# Substitutions in a nanobody against Maestro heat-like repeat-containing protein family member 1

The target was Maestro heat-like repeat-containing protein family member 1 from Spirurina, possibly a single domain of it.

Target sequence: MLQTLSKLIESVYSIKPRQAEAAGLPVLWELLKTPPRSSSDPEVRDAIRHFAVTMARCLSNKTLLELSTFRISPSQKKTLQELIS

Starting nanobody (VHH), numbered sequentially: QVQLVESGGGLVQAGGSLRLSCTASGRTSSIEVIAWFRQAPGKERDRVSAIEWKTGTTWYHDSVKGRFTISRDNAKNTVYLQMNSLKPEDTAVYYCAALARSSDPDRYLEVYWGQGTQVTVSS

Folding the sequences together gives this model.
């Protein structure tokens, strides 16, 4: 599911960047707020990182982190910083 | 496209209170969240409190819970931060910020910042 969303965002961002941002950001915030139980699995963890990096490529790290300050906690923001570094 | 003006800062004794105001103008219908941030010298800007424009849902940093209250007056496009039981550690420049829907067709959201208002809490 998450790998599919990442591929979709990557494929449509150059064509519909506003819609790609609007679709991806809520999913990213939810993953950071409520990580799935399987997030300790290396494959799931790698998929979450890939998705976060995809969003950062679309928006830039600076913009993504600025937007995150409105939606997630400081500890969750540190997790996001680690994922996209 | 959104302008934010903060007011109400000043010097206050520890244990005292201040009320900050943030008045929004411009494309205010696009605002989704108003938040207060603060920045002490040599530190990064940290989120203090936030309020969702439509629902009124609030958020507070743990260091201010129970002491600070965020509220809004939609008729005046104004958000308030009531700061009680102030401590010297609350000394900072306080900034109002808005998360708003972007007018750029290639973007979804943008952040707008006020100029800041100084709060100084003396011990």
């Amino acid at each position: 599911m998450l790998q599919t969303l990442s591929k979709l965002i990557e494929s449509v961002y150059s064509i519909k960047p506003r819609q790609a941002e609007a679709a991806g950001l809520p999913v990213l915030w939810e993953l950071l707020k409520t990580p799935p139980r399987s997030s300790s699995d290396p494959e799931v963890r790698d998929a979450i990182r890939h998705f976060a990096v995809t969003m950062a490529r679309c928006l830039s790290n600076k913009t993504l982190l600025e937007l995150s300050t409105f939606r997630i906690s400081p500890s969750q923001k540190k997790t996001l910083q680690e994922l996209i570094s | 496209q959104v302008q934010l003006v903060e007011s109400g800062g000043g010097l206050v004794q520890a244990g005292g209170s201040l009320r900050l105001s943030c008045t929004a103008s411009g494309r205010t219908s696009s605002i989704e969240v108003i938040a207060w941030f603060r920045q002490a010298p040599g530190k990064e800007r940290d989120r203090v409190s936030a309020i969702e424009w439509k629902t009124g849902t609030t958020w507070y940093h743990d260091s201010v819970k129970g002491r600070f209250t965020i509220s809004r007056d939609n008729a005046k496009n104004t958000v308030y931060l009531q700061m009680n039981s102030l401590k010297p550690e609350d000394t900072a420049v306080y900034y109002c910020a808005a998360l708003a829907r972007s007018s750029d067709p290639d973007r979804y959201l943008e952040v707008y910042w006020g100029q800041g208002t100084q709060v100084t809490v003396s011990s």

Nothing was measured: all structures and effects on binding were predicted by a model.

## L99M

Leu99, in the nanobody's CDR3, packed against target Phe70. With methionine there, predicted affinity was essentially unchanged, and the parent sequence was kept. Met99 also reached target Leu67 and Arg71, but the wider contact brought no evident gain.

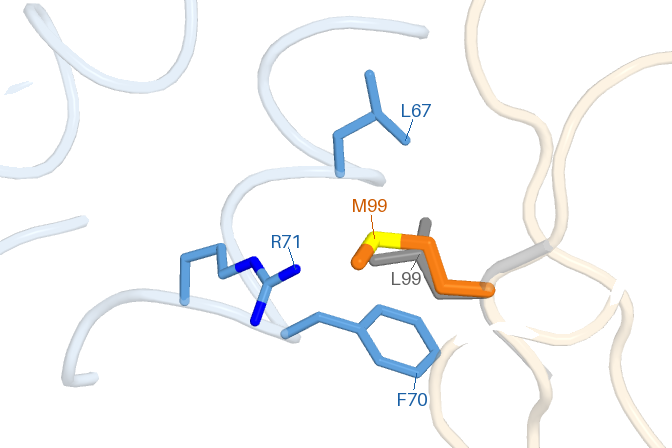
L99M beside target Leu67, Phe70 and Arg71, with the old side chain gray, the new one orange and target residues blue. In every panel, a dashed line is a polar contact in that particular model; the text goes by what most predictions agree on, which may be fewer bonds.

## R107S

Arg107, in CDR3, formed a salt bridge with target Glu21 and hydrogen-bonded through its backbone to target Arg18. Serine was predicted to impair binding severely and was rejected. No reliable binding pose emerged, probably because a short, neutral side chain could not replace the charge pair.

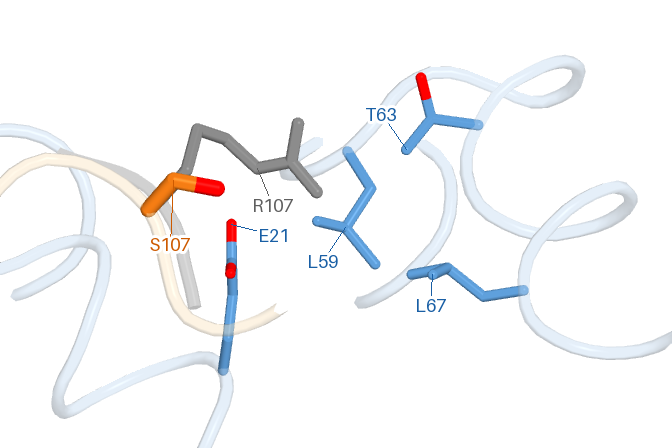
R107S with target Glu21, Leu59, Thr63 and Leu67.

## P105D

Pro105, in CDR3, only grazed target Arg18. The aspartate design was far less likely to bind, by the model, and was dropped. Its placement was uncertain, and so light a contact did not explain the loss. Proline's rigid ring may have held the loop in shape for its neighbors.

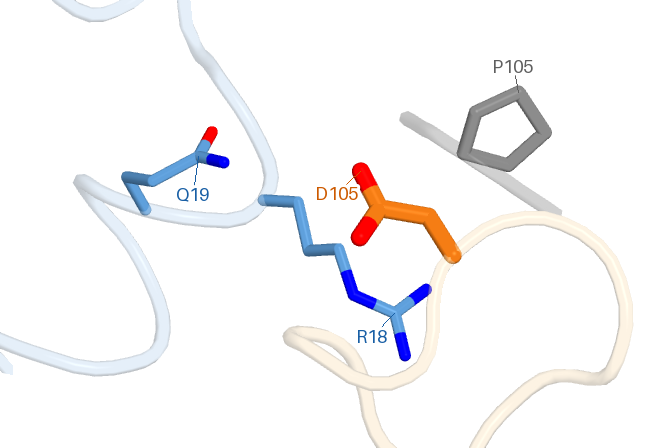
P105D overlaid on the parent's pose, with target Arg18 and Gln19.

## S102T

The backbone of CDR3 Ser102 hydrogen-bonded to target Arg18. Threonine was predicted to improve binding, and this design became the parent sequence. Thr102 kept that bond and added another to Arg18, perhaps because its branched side chain held the hydroxyl in a better orientation.

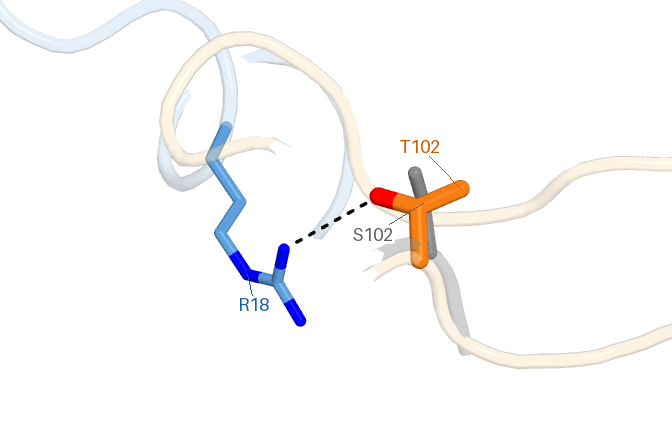
S102T with target Arg18.

## T102G/R107G/E110L

In CDR3, Thr102 and Arg107 both bonded to target Arg18, Arg107 also engaged target Glu21 and Leu59, and Glu110 brushed target Leu67. Together, the substitutions were predicted to destabilize the complex greatly, so none was kept. The model found no convincing pose. Two glycines removed polar side chains and probably loosened the loop, though the individual effects could not be separated here.

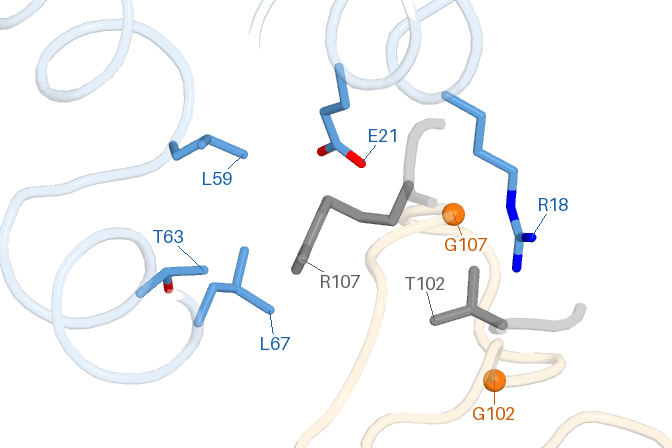
R107G and T102G with target Arg18, Glu21, Leu59, Thr63 and Leu67.

## L109F

Leu109, in CDR3, hydrogen-bonded through its backbone to target Glu21. Phenylalanine left the modelled interaction about as strong as before and was not adopted. The bond survived and the ring packed against target Leu25 and Leu67, but nanobody Val111 lost contact with Leu67, possibly offsetting the gain.

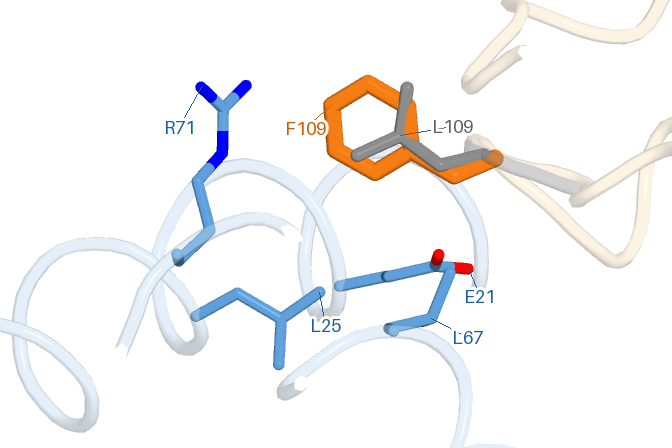
L109F with target Glu21, Leu25, Leu67 and Arg71.

## R107L

Besides its polar contacts with target Arg18 and Glu21, Arg107 lay against target Leu59. Predicted affinity decreased sharply with leucine, and the parent sequence stood. The design had no dependable pose, suggesting that hydrophobic bulk near Leu59 could not compensate for the missing charge.

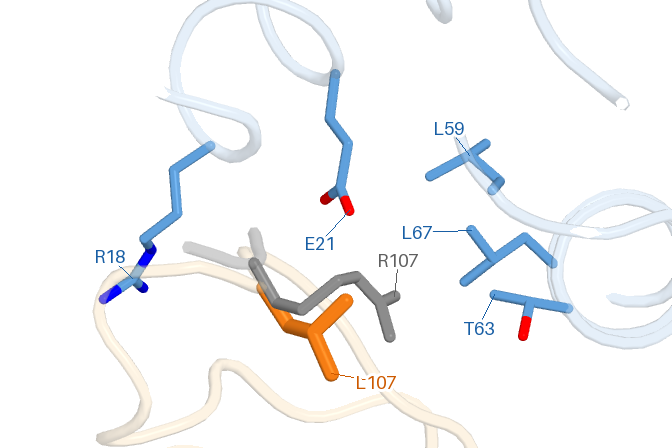
R107L with target Arg18, Glu21, Leu59, Thr63 and Leu67.

## R107E/L109Y/E110L

Arg107's side chain and Leu109's backbone both held target Glu21, while Glu110 lay lightly against target Leu67. The modelled interaction got much weaker with this combination, which was discarded. No pose was well defined. Glu107 would have put a negative charge beside Glu21, a plausible source of repulsion, but the other substitutions may have contributed.

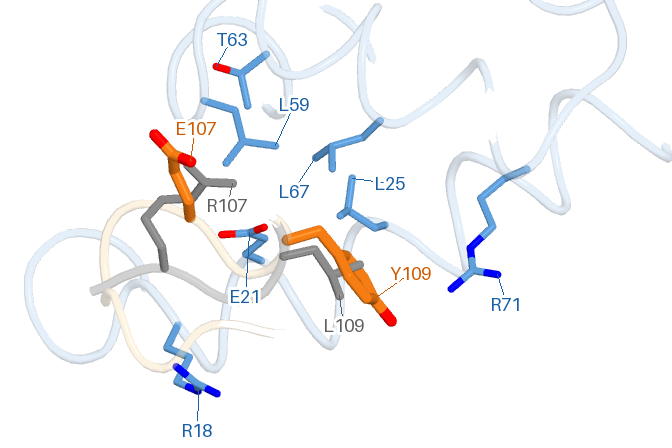
R107E and L109Y overlaid on the parent's pose, with target Arg18, Glu21, Leu25, Leu59, Thr63, Leu67 and Arg71.

## R107N

Asparagine replaced the arginine that linked target Arg18, Glu21 and Leu59. By the model, this design was much less likely to bind, and it was set aside. It could not be placed reliably. An amide can hydrogen-bond, but apparently that was insufficient without arginine's reach and charge.

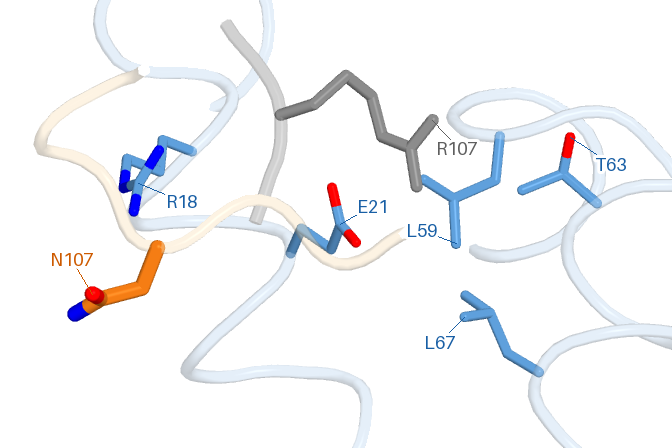
R107N overlaid on the parent's pose, with target Arg18, Glu21, Leu59, Thr63 and Leu67.

## D104S

Asp104, in CDR3, hydrogen-bonded to target Arg18 through its backbone. Predicted affinity increased with serine, which joined S102T in the parent sequence. The bond persisted, and nanobody Pro105 gained a backbone-to-backbone hydrogen bond with Arg18, while nanobody Asp106 lost contact with target Pro17. The small, neutral side chain may have let the loop settle more closely against Arg18.

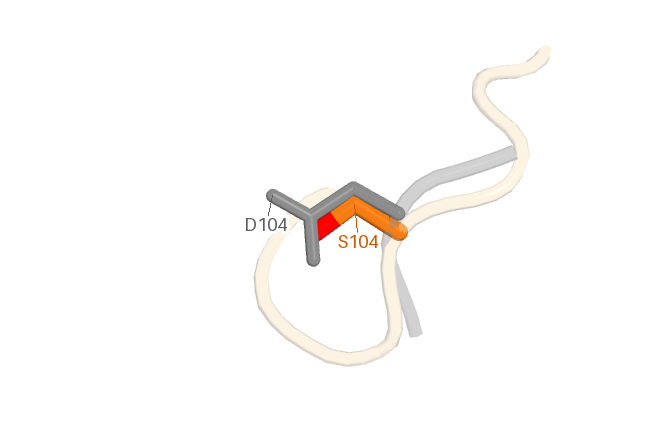
D104S, with no target residue near enough to be drawn.

## R107V

Arg107 now packed against target Glu21 as well as Leu59, retaining its salt bridge and its backbone bond to target Arg18. Valine was predicted to destabilize the complex severely and was not retained. No credible pose remained, again consistent with a need for a long, positive side chain.

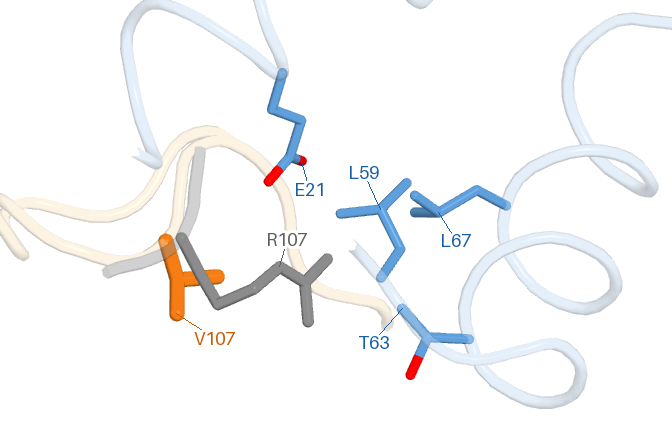
R107V with target Glu21, Leu59, Thr63 and Leu67.

## A98E

Ala98, in CDR3, made only marginal contact with target Phe70. Glutamate caused a large decrease in predicted affinity, leaving the parent sequence in place. The binding pose was unresolved. A larger, charged residue may have disturbed the base of the loop, between nanobody Ala97 and Leu99, which both packed on Phe70.

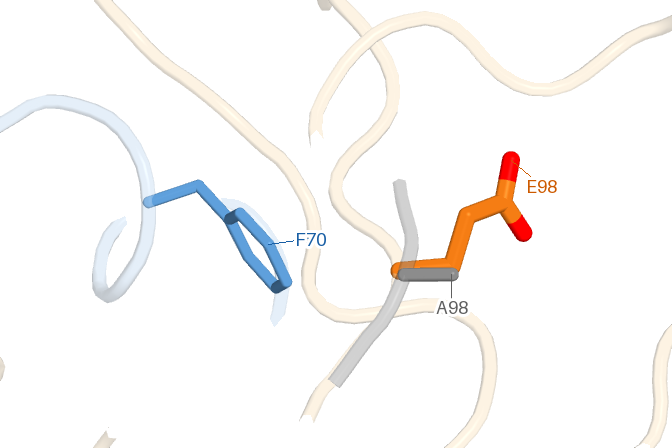
A98E overlaid on the parent's pose, with target Phe70.

## R107G

Glycine, this time alone, replaced the Arg107 that contacted target Arg18, Glu21 and Leu59. The modelled interaction became far weaker, and the design was dropped. With no side chain to pair with Glu21, it had no trustworthy pose. This substitution could therefore have accounted for the earlier T102G/R107G/E110L result by itself.

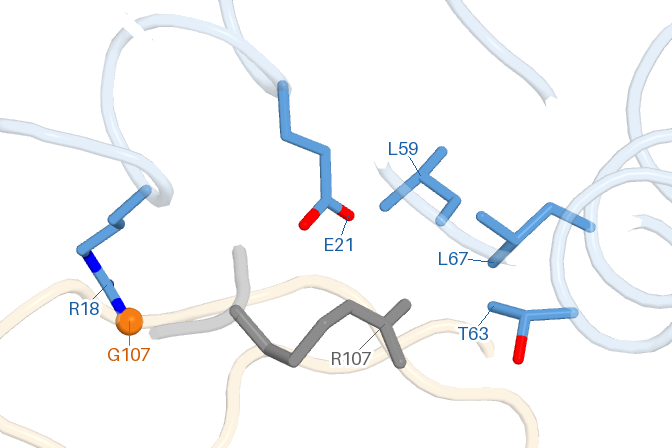
R107G overlaid on the parent's pose, with target Arg18, Glu21, Leu59, Thr63 and Leu67.

## A35T/K54R/Y108F

Ala35 in CDR1 packed on target Phe70, and Lys54 in CDR2 had no persistent target contact. Tyr108 in CDR3 lay against target Arg18, Glu21 and Ala22, with a backbone bond to Glu21. The combination was predicted to stabilize the complex, and all three substitutions entered the parent sequence.

Thr35 and Phe108 kept their predecessors' contacts, so the tyrosine hydroxyl appeared dispensable, and Arg54 still made no lasting contact. Elsewhere in the nanobody, framework Arg47 gained packing against target Phe70 and Arg71, CDR2 Glu52 formed a salt bridge with Arg71, and Val33 eased away from Phe70. This rearrangement may explain the gain, but no single substitution could be credited.

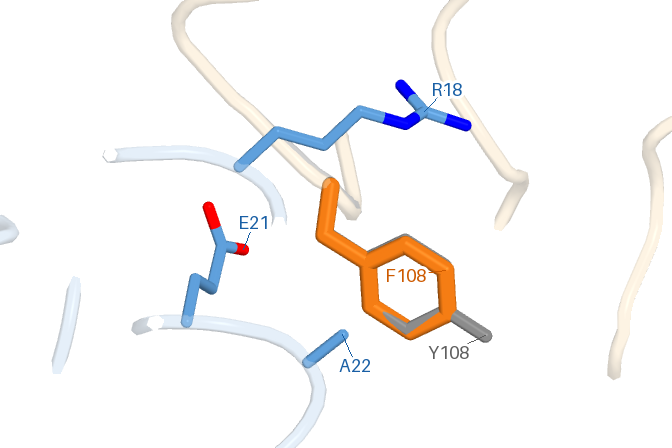
Y108F with target Arg18, Glu21 and Ala22.

## S104D/R107S/F108P

Ser104 and Arg107 bonded to target Arg18, Arg107 also held target Glu21 and Leu59, and Phe108 covered target Arg18, Glu21 and Ala22. These substitutions were predicted to impair binding heavily and were rejected. The model settled on no clear pose. The design reversed a favorable change, removed the salt bridge, and replaced an aromatic ring with proline, which lacks a backbone hydrogen-bond donor. Any of these could have contributed.

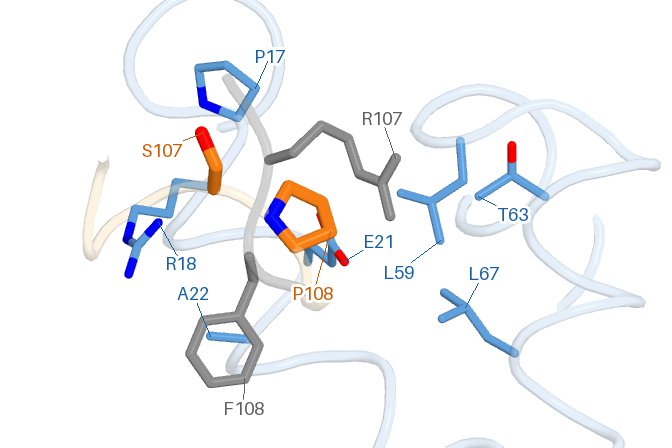
F108P and R107S overlaid on the parent's pose, with target Pro17, Arg18, Glu21, Ala22, Leu59, Thr63 and Leu67.

## V33W

Val33, in CDR1, now only skimmed target Phe70 and Arg71. With tryptophan, predicted affinity decreased steeply, and valine was kept. Trp33 found no stable target contact, and the salt bridge from nanobody Glu52 to target Arg71 disappeared. The large ring may have crowded this part of the interface.

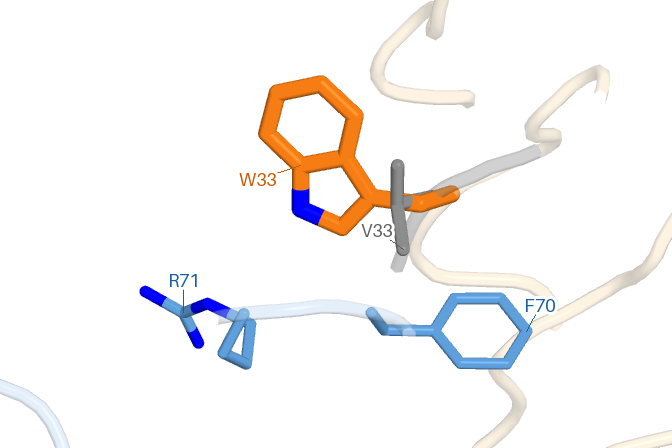
V33W with target Phe70 and Arg71.

## L99P

Leu99 still rested on target Phe70. Proline made the modelled interaction weaker and was not carried forward. Pro99 kept that contact and nanobody Leu109 gained one with target Leu67, but nanobody Arg47 lost packing on Phe70 and Arg71, as did Arg107 on target Glu21. Since flexible methionine had been tolerated, proline's backbone constraint was a likely cause.

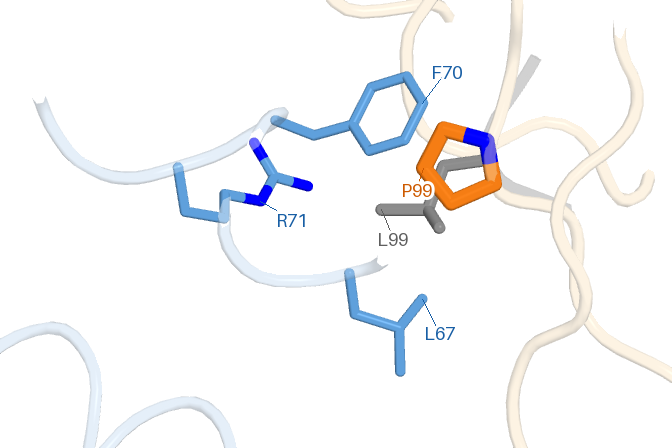
L99P with target Leu67, Phe70 and Arg71.

## The resulting design

The best design carried A35T/K54R/S102T/D104S/Y108F. By the model, it was far more likely to bind than the starting nanobody, although its interface was predicted with only moderate confidence.

Final sequence: QVQLVESGGGLVQAGGSLRLSCTASGRTSSIEVITWFRQAPGKERDRVSAIEWRTGTTWYHDSVKGRFTISRDNAKNTVYLQMNSLKPEDTAVYYCAALARTSSPDRFLEVYWGQGTQVTVSS

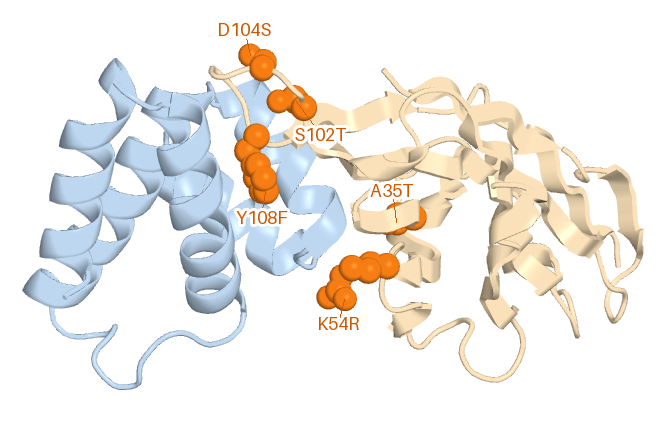
The final complex, with the target pale blue, the nanobody pale orange and side chains differing from the start shown as orange spheres.

## What the predictions favored

Two helical patches of the target carried the interface. At target Arg18 and Glu21, the predictions favored a CDR3 loop offering backbone hydrogen bonds from positions 102, 104, 105 and 107 to 109. Arg107, paired with Glu21, tolerated none of the replacements tried. Threonine was preferred to serine at 102, serine to aspartate at 104, and proline to aspartate at 105, while either aromatic residue at 108 covered the same target surface.

Target Phe70 was surrounded by the nanobody's Thr35, Phe37, Arg47, Ala97, Leu99 and Val111, favoring largely nonpolar packing. At the edges, nanobody Glu52 paired with target Arg71, and framework Trp113 hydrogen-bonded to target Glu66. Extra hydrophobic contact from positions 99 or 109 brought no predicted benefit. The predictions argued against losing Arg107, or placing a bulky ring at 33, an acidic residue at 98 or 105, or proline at 99.